# Recognizing an acidic, helical surface on a SnoaL-like protein

A surface rich in carboxylates and amides poses a hard chemical problem. Such groups are well solvated, so a binder that covers them must replace their water with accurately placed polar partners. This was the task for an antibody Fv directed at a largely helical site on a bacterial SnoaL-like domain-containing protein.

Target sequence: MKASVINQNSANETLIRELYRIAEEQDTQGFVDLFAEDGYFWDVSAGTKYYGQDIGKTVDVYATAFPDMHRELYDLYVLENENTVVVELSLNGTHKGPLELPSGTIPATNKTMQTPCCDVFKIENGKIKSFHCYTAATILLGQLGIF

Starting Fv: VH: QVQLQESGPGLVAPSQSLSITCTVSGFSLTDYTMNWVRQPPGKGLEWLGMIYGNGSTRYNSALKSRLSISKDNSKSQVFLKMNSLHTDDTARYYCARRFPTGLEYWGQGTTVTVSS VL: DIVLTQSPASLSASVGETVTITCRASGNVGKKFAWYQQKQGKSPQLLVYYASMLIDGVPSRFSGSGSGTQYSLKINSLQPDDFGSYYCQHSYELSTFGGGTKLEIK

Predicted structure:
Amino acid sequence: MKASVINQNSANETLIRELYRIAEEQDTQGFVDLFAEDGYFWDVSAGTKYYGQDIGKTVDVYATAFPDMHRELYDLYVLENENTVVVELSLNGTHKGPLELPSGTIPATNKTMQTPCCDVFKIENGKIKSFHCYTAATILLGQLGIF
Amino acid sequence: QVQLQESGPGLVAPSQSLSITCTVSGFSLTDYTMNWVRQPPGKGLEWLGMIYGNGSTRYNSALKSRLSISKDNSKSQVFLKMNSLHTDDTARYYCARRFPTGLEYWGQGTTVTVSS
Amino acid sequence: DIVLTQSPASLSASVGETVTITCRASGNVGKKFAWYQQKQGKSPQLLVYYASMLIDGVPSRFSGSGSGTQYSLKINSLQPDDFGSYYCQHSYELSTFGGGTKLEIK
Repeated sequence: MKASVINQNSANETLIRELYRIAEEQDTQGFVDLFAEDGYFWDVSAGTKYYGQDIGKTVDVYATAFPDMHRELYDLYVLENENTVVVELSLNGTHKGPLELPSGTIPATNKTMQTPCCDVFKIENGKIKSFHCYTAATILLGQLGIF
Repeated sequence: QVQLQESGPGLVAPSQSLSITCTVSGFSLTDYTMNWVRQPPGKGLEWLGMIYGNGSTRYNSALKSRLSISKDNSKSQVFLKMNSLHTDDTARYYCARRFPTGLEYWGQGTTVTVSS
Repeated sequence: DIVLTQSPASLSASVGETVTITCRASGNVGKKFAWYQQKQGKSPQLLVYYASMLIDGVPSRFSGSGSGTQYSLKINSLQPDDFGSYYCQHSYELSTFGGGTKLEIK
């Protein structure tokens, strides 16, 4: 195969980059709208899945705790034959509000988060079917002074 | 440096259309949602609509049938078009860049007067 | 669509006074809420985002608060530079501005 290379982002890559951009703007409904009707967000570290409009809570929880939250994308891997995108990133921000987790609420610490994360996306018909979020929770909790 | 500048027609007759261009620098339009806001003379701010980094749009429900927002990422330009103008559309028109839940950078605005 | 009711529409105050401007939303906007100052003849300037977060460079005498449907901007110890117009805005799904508050020196 020696066909000319097309220098364009795939539709799947474009969708996932838009997801992070919308999250950076704390556009909760815009974030939910990128998911398929039966799609879900799995907060793997917290052990919780979110469906439908509840997916928006994943934006709102972090926006409340880290209103200045920024996602630094390190690498984005597109597996076109699998309709899969994998992203390695860090979650960054200052802990200025309560962090409400299913396991409990952590009051604002004013400490800085710079926490590694790996996100795995399955895409179907131009919508996110599943988002598995693997946050390095031990690093996060250590940065917040919990232990 | 982030900069935004609107340019528009100045004076437009009723029932005609207006077109306003927002030219930006210091950032990529694929990385930010751009908003349009207007302010009639002596009155408050009215949100018109927005265009996402990927080009999708949302509009003020009351004006949706008359508005079109588009952009050209390669020229760093955002466009506002409004049809079927009324004298009530006389206003200063602003483009602005979204910062989480607000509009941090605004252009100086351009005044459009709708008059016979 | 969510409507914002901003009050008061106008306010006279002296330098050194503390004032509070309020904004009530017709539905829950989830702290997707901002406050702006606009000086005569100038573009609006963002003061507060996410209901309570001050933009860098905004004096600490400004504070935003609220959740759900009730939001406030408080200005402690007014300075001459604080007079002008103030607007609230929500960004829940779509966006709407409040009607504005004109803050004048007494």

All structures here were modelled, and every ranking reflects a prediction about the interface rather than a measured affinity. Binder residues are marked HC (heavy chain) or LC (light chain) and numbered sequentially along each chain, not by an antibody scheme. Each variant was compared with the parent, the best design up to that point.

In the starting model, the HC loops met target E18, R21, I22, E25, Q26, D27 and D33. The LC reached target Q26, T28, Q29 and the stretch from D60 to P67.

## CDR-L1 and CDR-H2

Swapping K to Q at LC position 32 left the ranking about level. The lysine had formed a salt bridge with target D60 and a hydrogen bond with T28. Glutamine kept the latter and traded the salt bridge for a hydrogen bond to the target Q26 backbone, while LC Y50 lost contact with target P67. A neutral amide apparently served about as well as a charge here. The parent was retained.

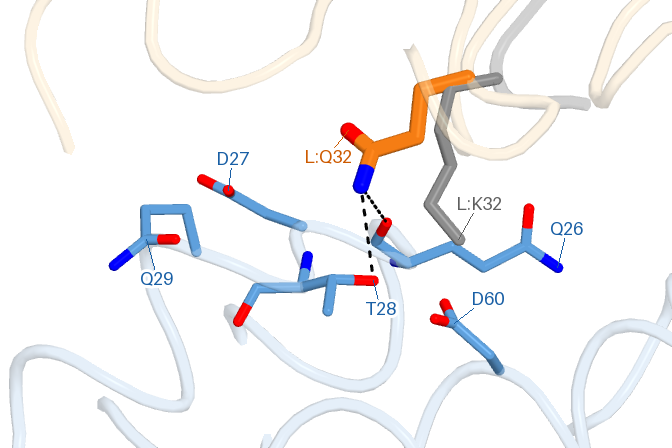
K to Q at LC position 32 near target Q26, T28 and D60, with the old side chain gray, the new one orange and target residues blue. Only one of the repeated predictions is pictured each time, with dashes for its possible hydrogen bonds; the text follows the consensus of the predictions, so the two can differ.

The variant with N to A at HC position 54 ranked higher and became the parent. Like asparagine, alanine lay against target E18 and hydrogen-bonded to it through the backbone, so the amide was dispensable for those contacts. Nearby, the hydrogen bond to target R21 passed from HC T33 to the backbone of HC T30. A methyl group may have offered the same fit with less polar surface to desolvate.

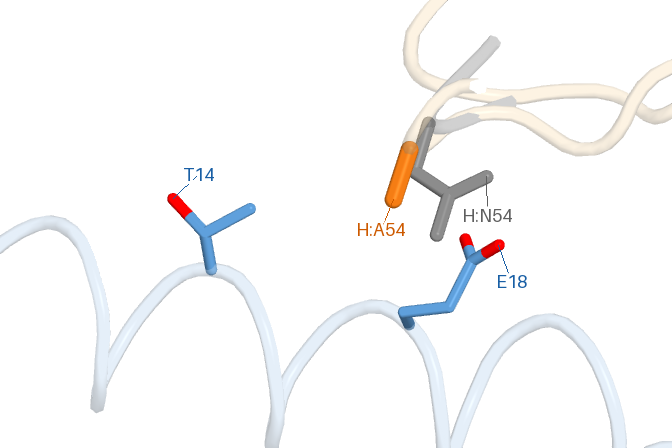
N to A at HC position 54, with target T14 and E18.

Together, K to H at LC position 31 and K to Q at LC position 32 ranked higher, and both were carried forward. Neither residue at position 31 made a lasting target contact. LC Q32 again bonded to target T28 and the Q26 backbone, giving up the D60 salt bridge, and target R21 returned to HC T33. The glutamine swap had been neutral on an earlier parent, but histidine was never tried alone, so neither could be credited. The contacts did not explain the gain.

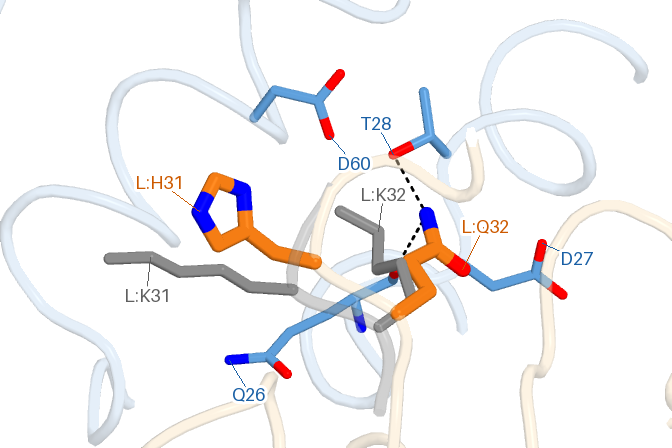
K to H at LC position 31 and K to Q at LC position 32, with target Q26, T28 and D60.

## CDR-H2 and other loops around target E18 to T28

A variant combining A to D at HC position 54 with P to L at HC position 100 ranked far lower. HC A54 had rested on target E18, and HC P100, in CDR-H3, on target Q26. The new complex could not be modelled reliably. Aspartate may have been repelled by E18, or losing proline may have changed the loop, but the two effects could not be separated.

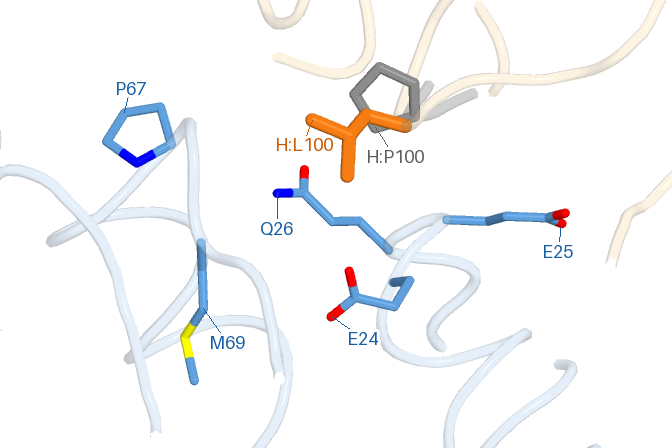
P to L at HC position 100, with target E24, E25, Q26, P67 and M69.

With Y to F at HC position 52, the design ranked far lower. The tyrosine had nestled against target I22 and D27 and hydrogen-bonded to D27, whereas the variant had no dependable placement. Because phenylalanine lacks only the hydroxyl, that group's bond to the carboxylate was probably central to the fit.

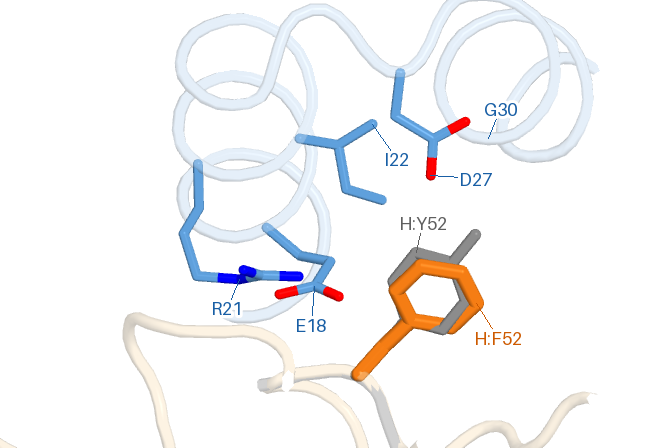
Y to F at HC position 52, overlaid on the parent's pose near target I22 and D27.

G to S at HC position 53 also ranked far lower. Glycine had only grazed target E18 and R21, while serine hydrogen-bonded to both, and R21 shifted from HC T33 to the HC T30 backbone. The added bonds did not account for the fall. Possibly the loop needed glycine's backbone freedom or lacked room for a side chain, at a cost that new hydrogen bonds could not repay.

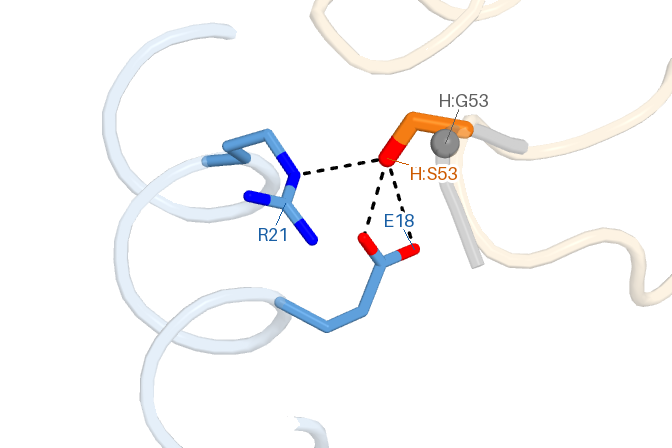
G to S at HC position 53, with target E18 and R21.

Pairing Y to H at HC position 52 with Q to T at LC position 32 gave a far lower rank and an uncertain structure. In the parent, these positions had bonded to target D27 and to target Q26 and T28, respectively. Both replacements could form hydrogen bonds but were shorter, and either might have failed to reach its partners.

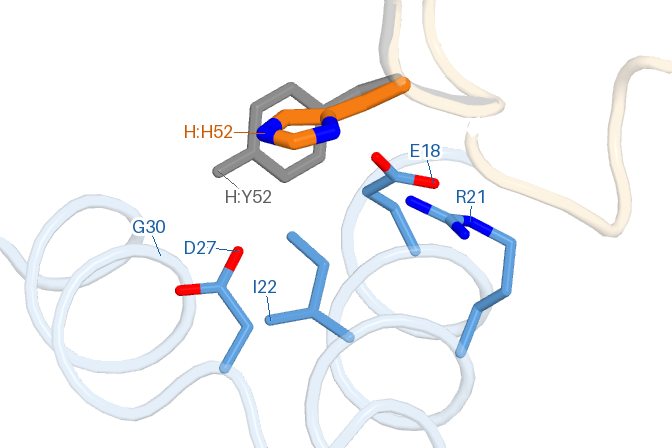
Y to H at HC position 52, overlaid on the parent's pose near target I22 and D27.

The reverse swap A to N at HC position 54 ranked far lower. Asparagine still touched target E18 but lacked the backbone hydrogen bond that alanine had made. The starting design had made that bond with asparagine, so its loss seemed to depend on context. In both backgrounds, however, alanine ranked higher.

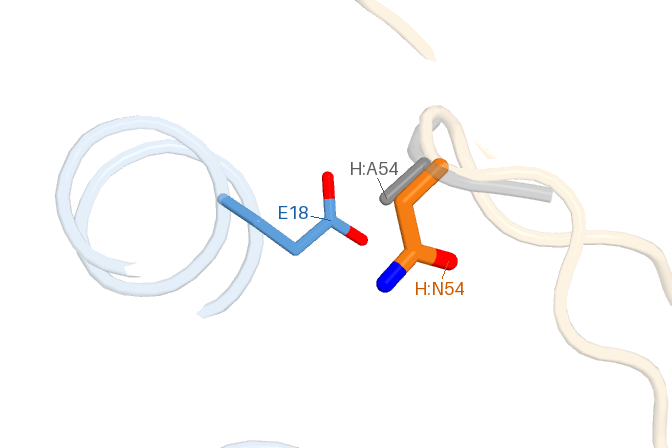
A to N at HC position 54, beside target E18.

Changing G to Q at HC position 53 placed the design far lower. Where glycine had sat at the fringe of target E18 and R21, glutamine yielded no trustworthy arrangement. With both a small and a long polar side chain disfavored, a need for glycine's size or flexibility became more plausible.

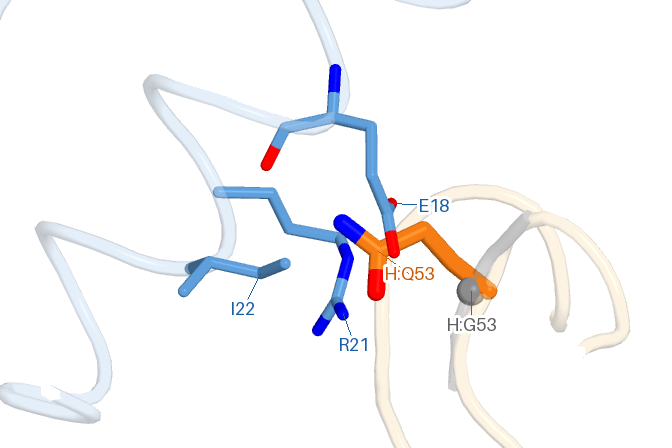
G to Q at HC position 53, overlaid on the parent's pose near target E18, R21 and I22.

The variant carrying Y to I at HC position 52 ranked far lower, and its position on the target was unresolved. Isoleucine offered neither the flat ring that had met target I22 nor a donor for D27. As with phenylalanine, hydrophobic character alone appeared insufficient.

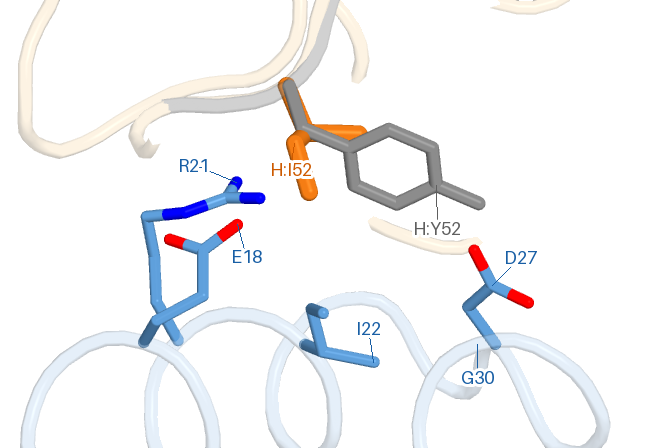
Y to I at HC position 52, overlaid on the parent's pose near target I22 and D27.

## CDR-H1, CDR-L2 and CDR-H3

T to Y at HC position 30, made with F to I at HC position 99, ranked far lower. In the parent, HC T30 in CDR-H1 had brushed target R21, and HC F99 in CDR-H3 had leaned against target E24. No reliable complex emerged. Added bulk at one site or a lost ring at the other could have been responsible.

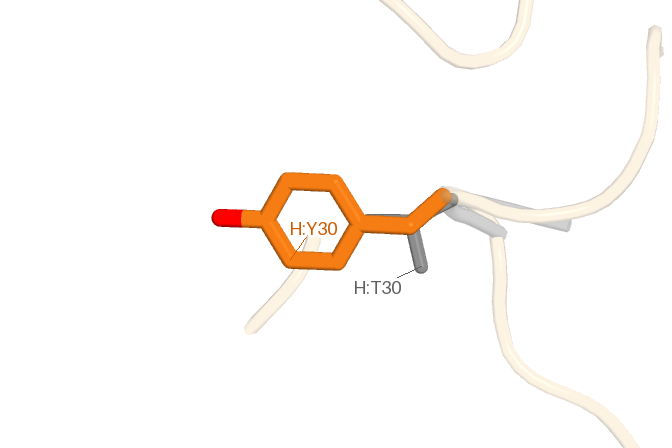
T to Y at HC position 30, overlaid on the parent's pose, with no target residue near enough to draw.

Y to F at LC position 50 sent the design far lower in rank. This CDR-L2 tyrosine had covered target Q26, A63 and T64 and hydrogen-bonded to T64. Phenylalanine stayed against A63 and T64 but lost both the hydrogen bond and the Q26 contact. The hydroxyl probably helped hold the ring in place.

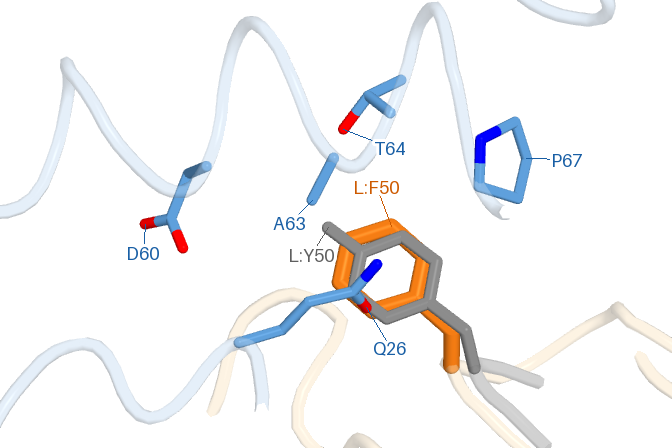
Y to F at LC position 50, with target Q26, A63, T64 and P67.

The swap of P to K at HC position 100 ranked higher and was carried forward. Proline had contacted only target Q26. Lysine kept that contact, lay along target D68, formed a salt bridge with E24 and hydrogen-bonded to the backbones of E24 and M69. Target R21 again moved from HC T33 to the HC T30 backbone. The long, flexible side chain appeared to deliver its positive charge to a well-matched cluster of carboxylate and carbonyl oxygens.

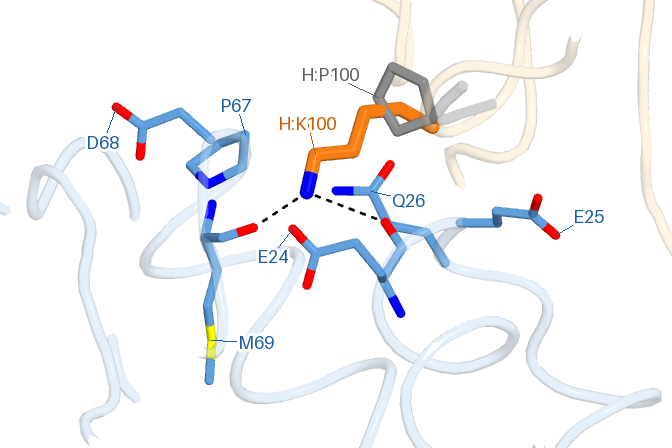
P to K at HC position 100, with target E24, Q26, D68 and M69.

With R to Y at HC position 98, the variant ranked far lower than this new parent. Arginine had run alongside target E25 and hydrogen-bonded to its backbone, while the tyrosine variant could not be placed with confidence. A rigid, neutral ring presumably could not reproduce arginine's reach and donor geometry.

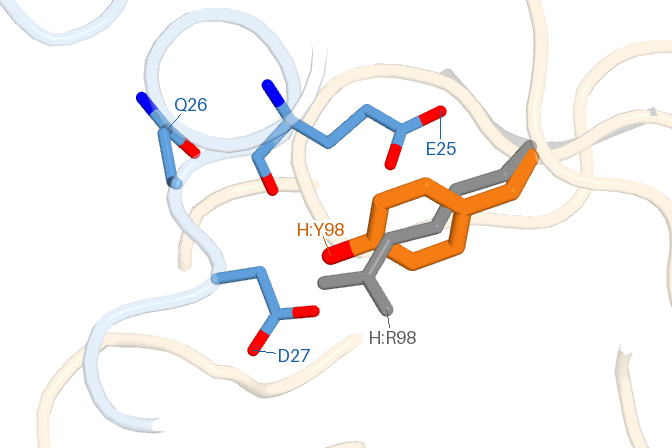
R to Y at HC position 98, overlaid on the parent's pose near target E25, Q26 and D27.

## The whole interface

The best design carried N to A at HC position 54, P to K at HC position 100, K to H at LC position 31 and K to Q at LC position 32. It ranked far higher than the start, and its interface was predicted with confidence.

Final Fv: VH: QVQLQESGPGLVAPSQSLSITCTVSGFSLTDYTMNWVRQPPGKGLEWLGMIYGAGSTRYNSALKSRLSISKDNSKSQVFLKMNSLHTDDTARYYCARRFKTGLEYWGQGTTVTVSS VL: DIVLTQSPASLSASVGETVTITCRASGNVGHQFAWYQQKQGKSPQLLVYYASMLIDGVPSRFSGSGSGTQYSLKINSLQPDDFGSYYCQHSYELSTFGGGTKLEIK

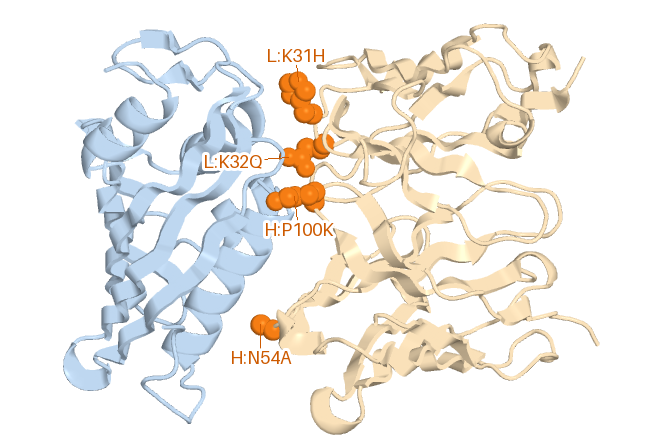
The final complex, with the target pale blue, the binder pale orange and side chains that differ from the start as orange spheres.

The predictions favored tyrosines at HC 52 and LC 50, each combining ring contact with a hydrogen bond, to target D27 and T64 respectively. In CDR-H3 they favored long cationic donors: HC R98 at the target E25 backbone, and HC K100 between target E24 and M69. Beside target E18 they preferred the smallest residues, HC G53 and A54.

LC 32 accepted lysine or glutamine as a partner for target T28, and glutamine fared best in company with LC H31. HC T33 at target E25, HC R58 at D33, HC T101 at Q26, LC M53 at P67 and LC E93 at Q29 also contributed contacts, but were never varied.

The predictions argued against removing either tyrosine hydroxyl, enlarging HC 53 or 54, or putting tyrosine in place of HC R98. Extra hydrogen bonds were no guarantee of a higher rank, and polar groups seemed to help only where the loop could present them comfortably.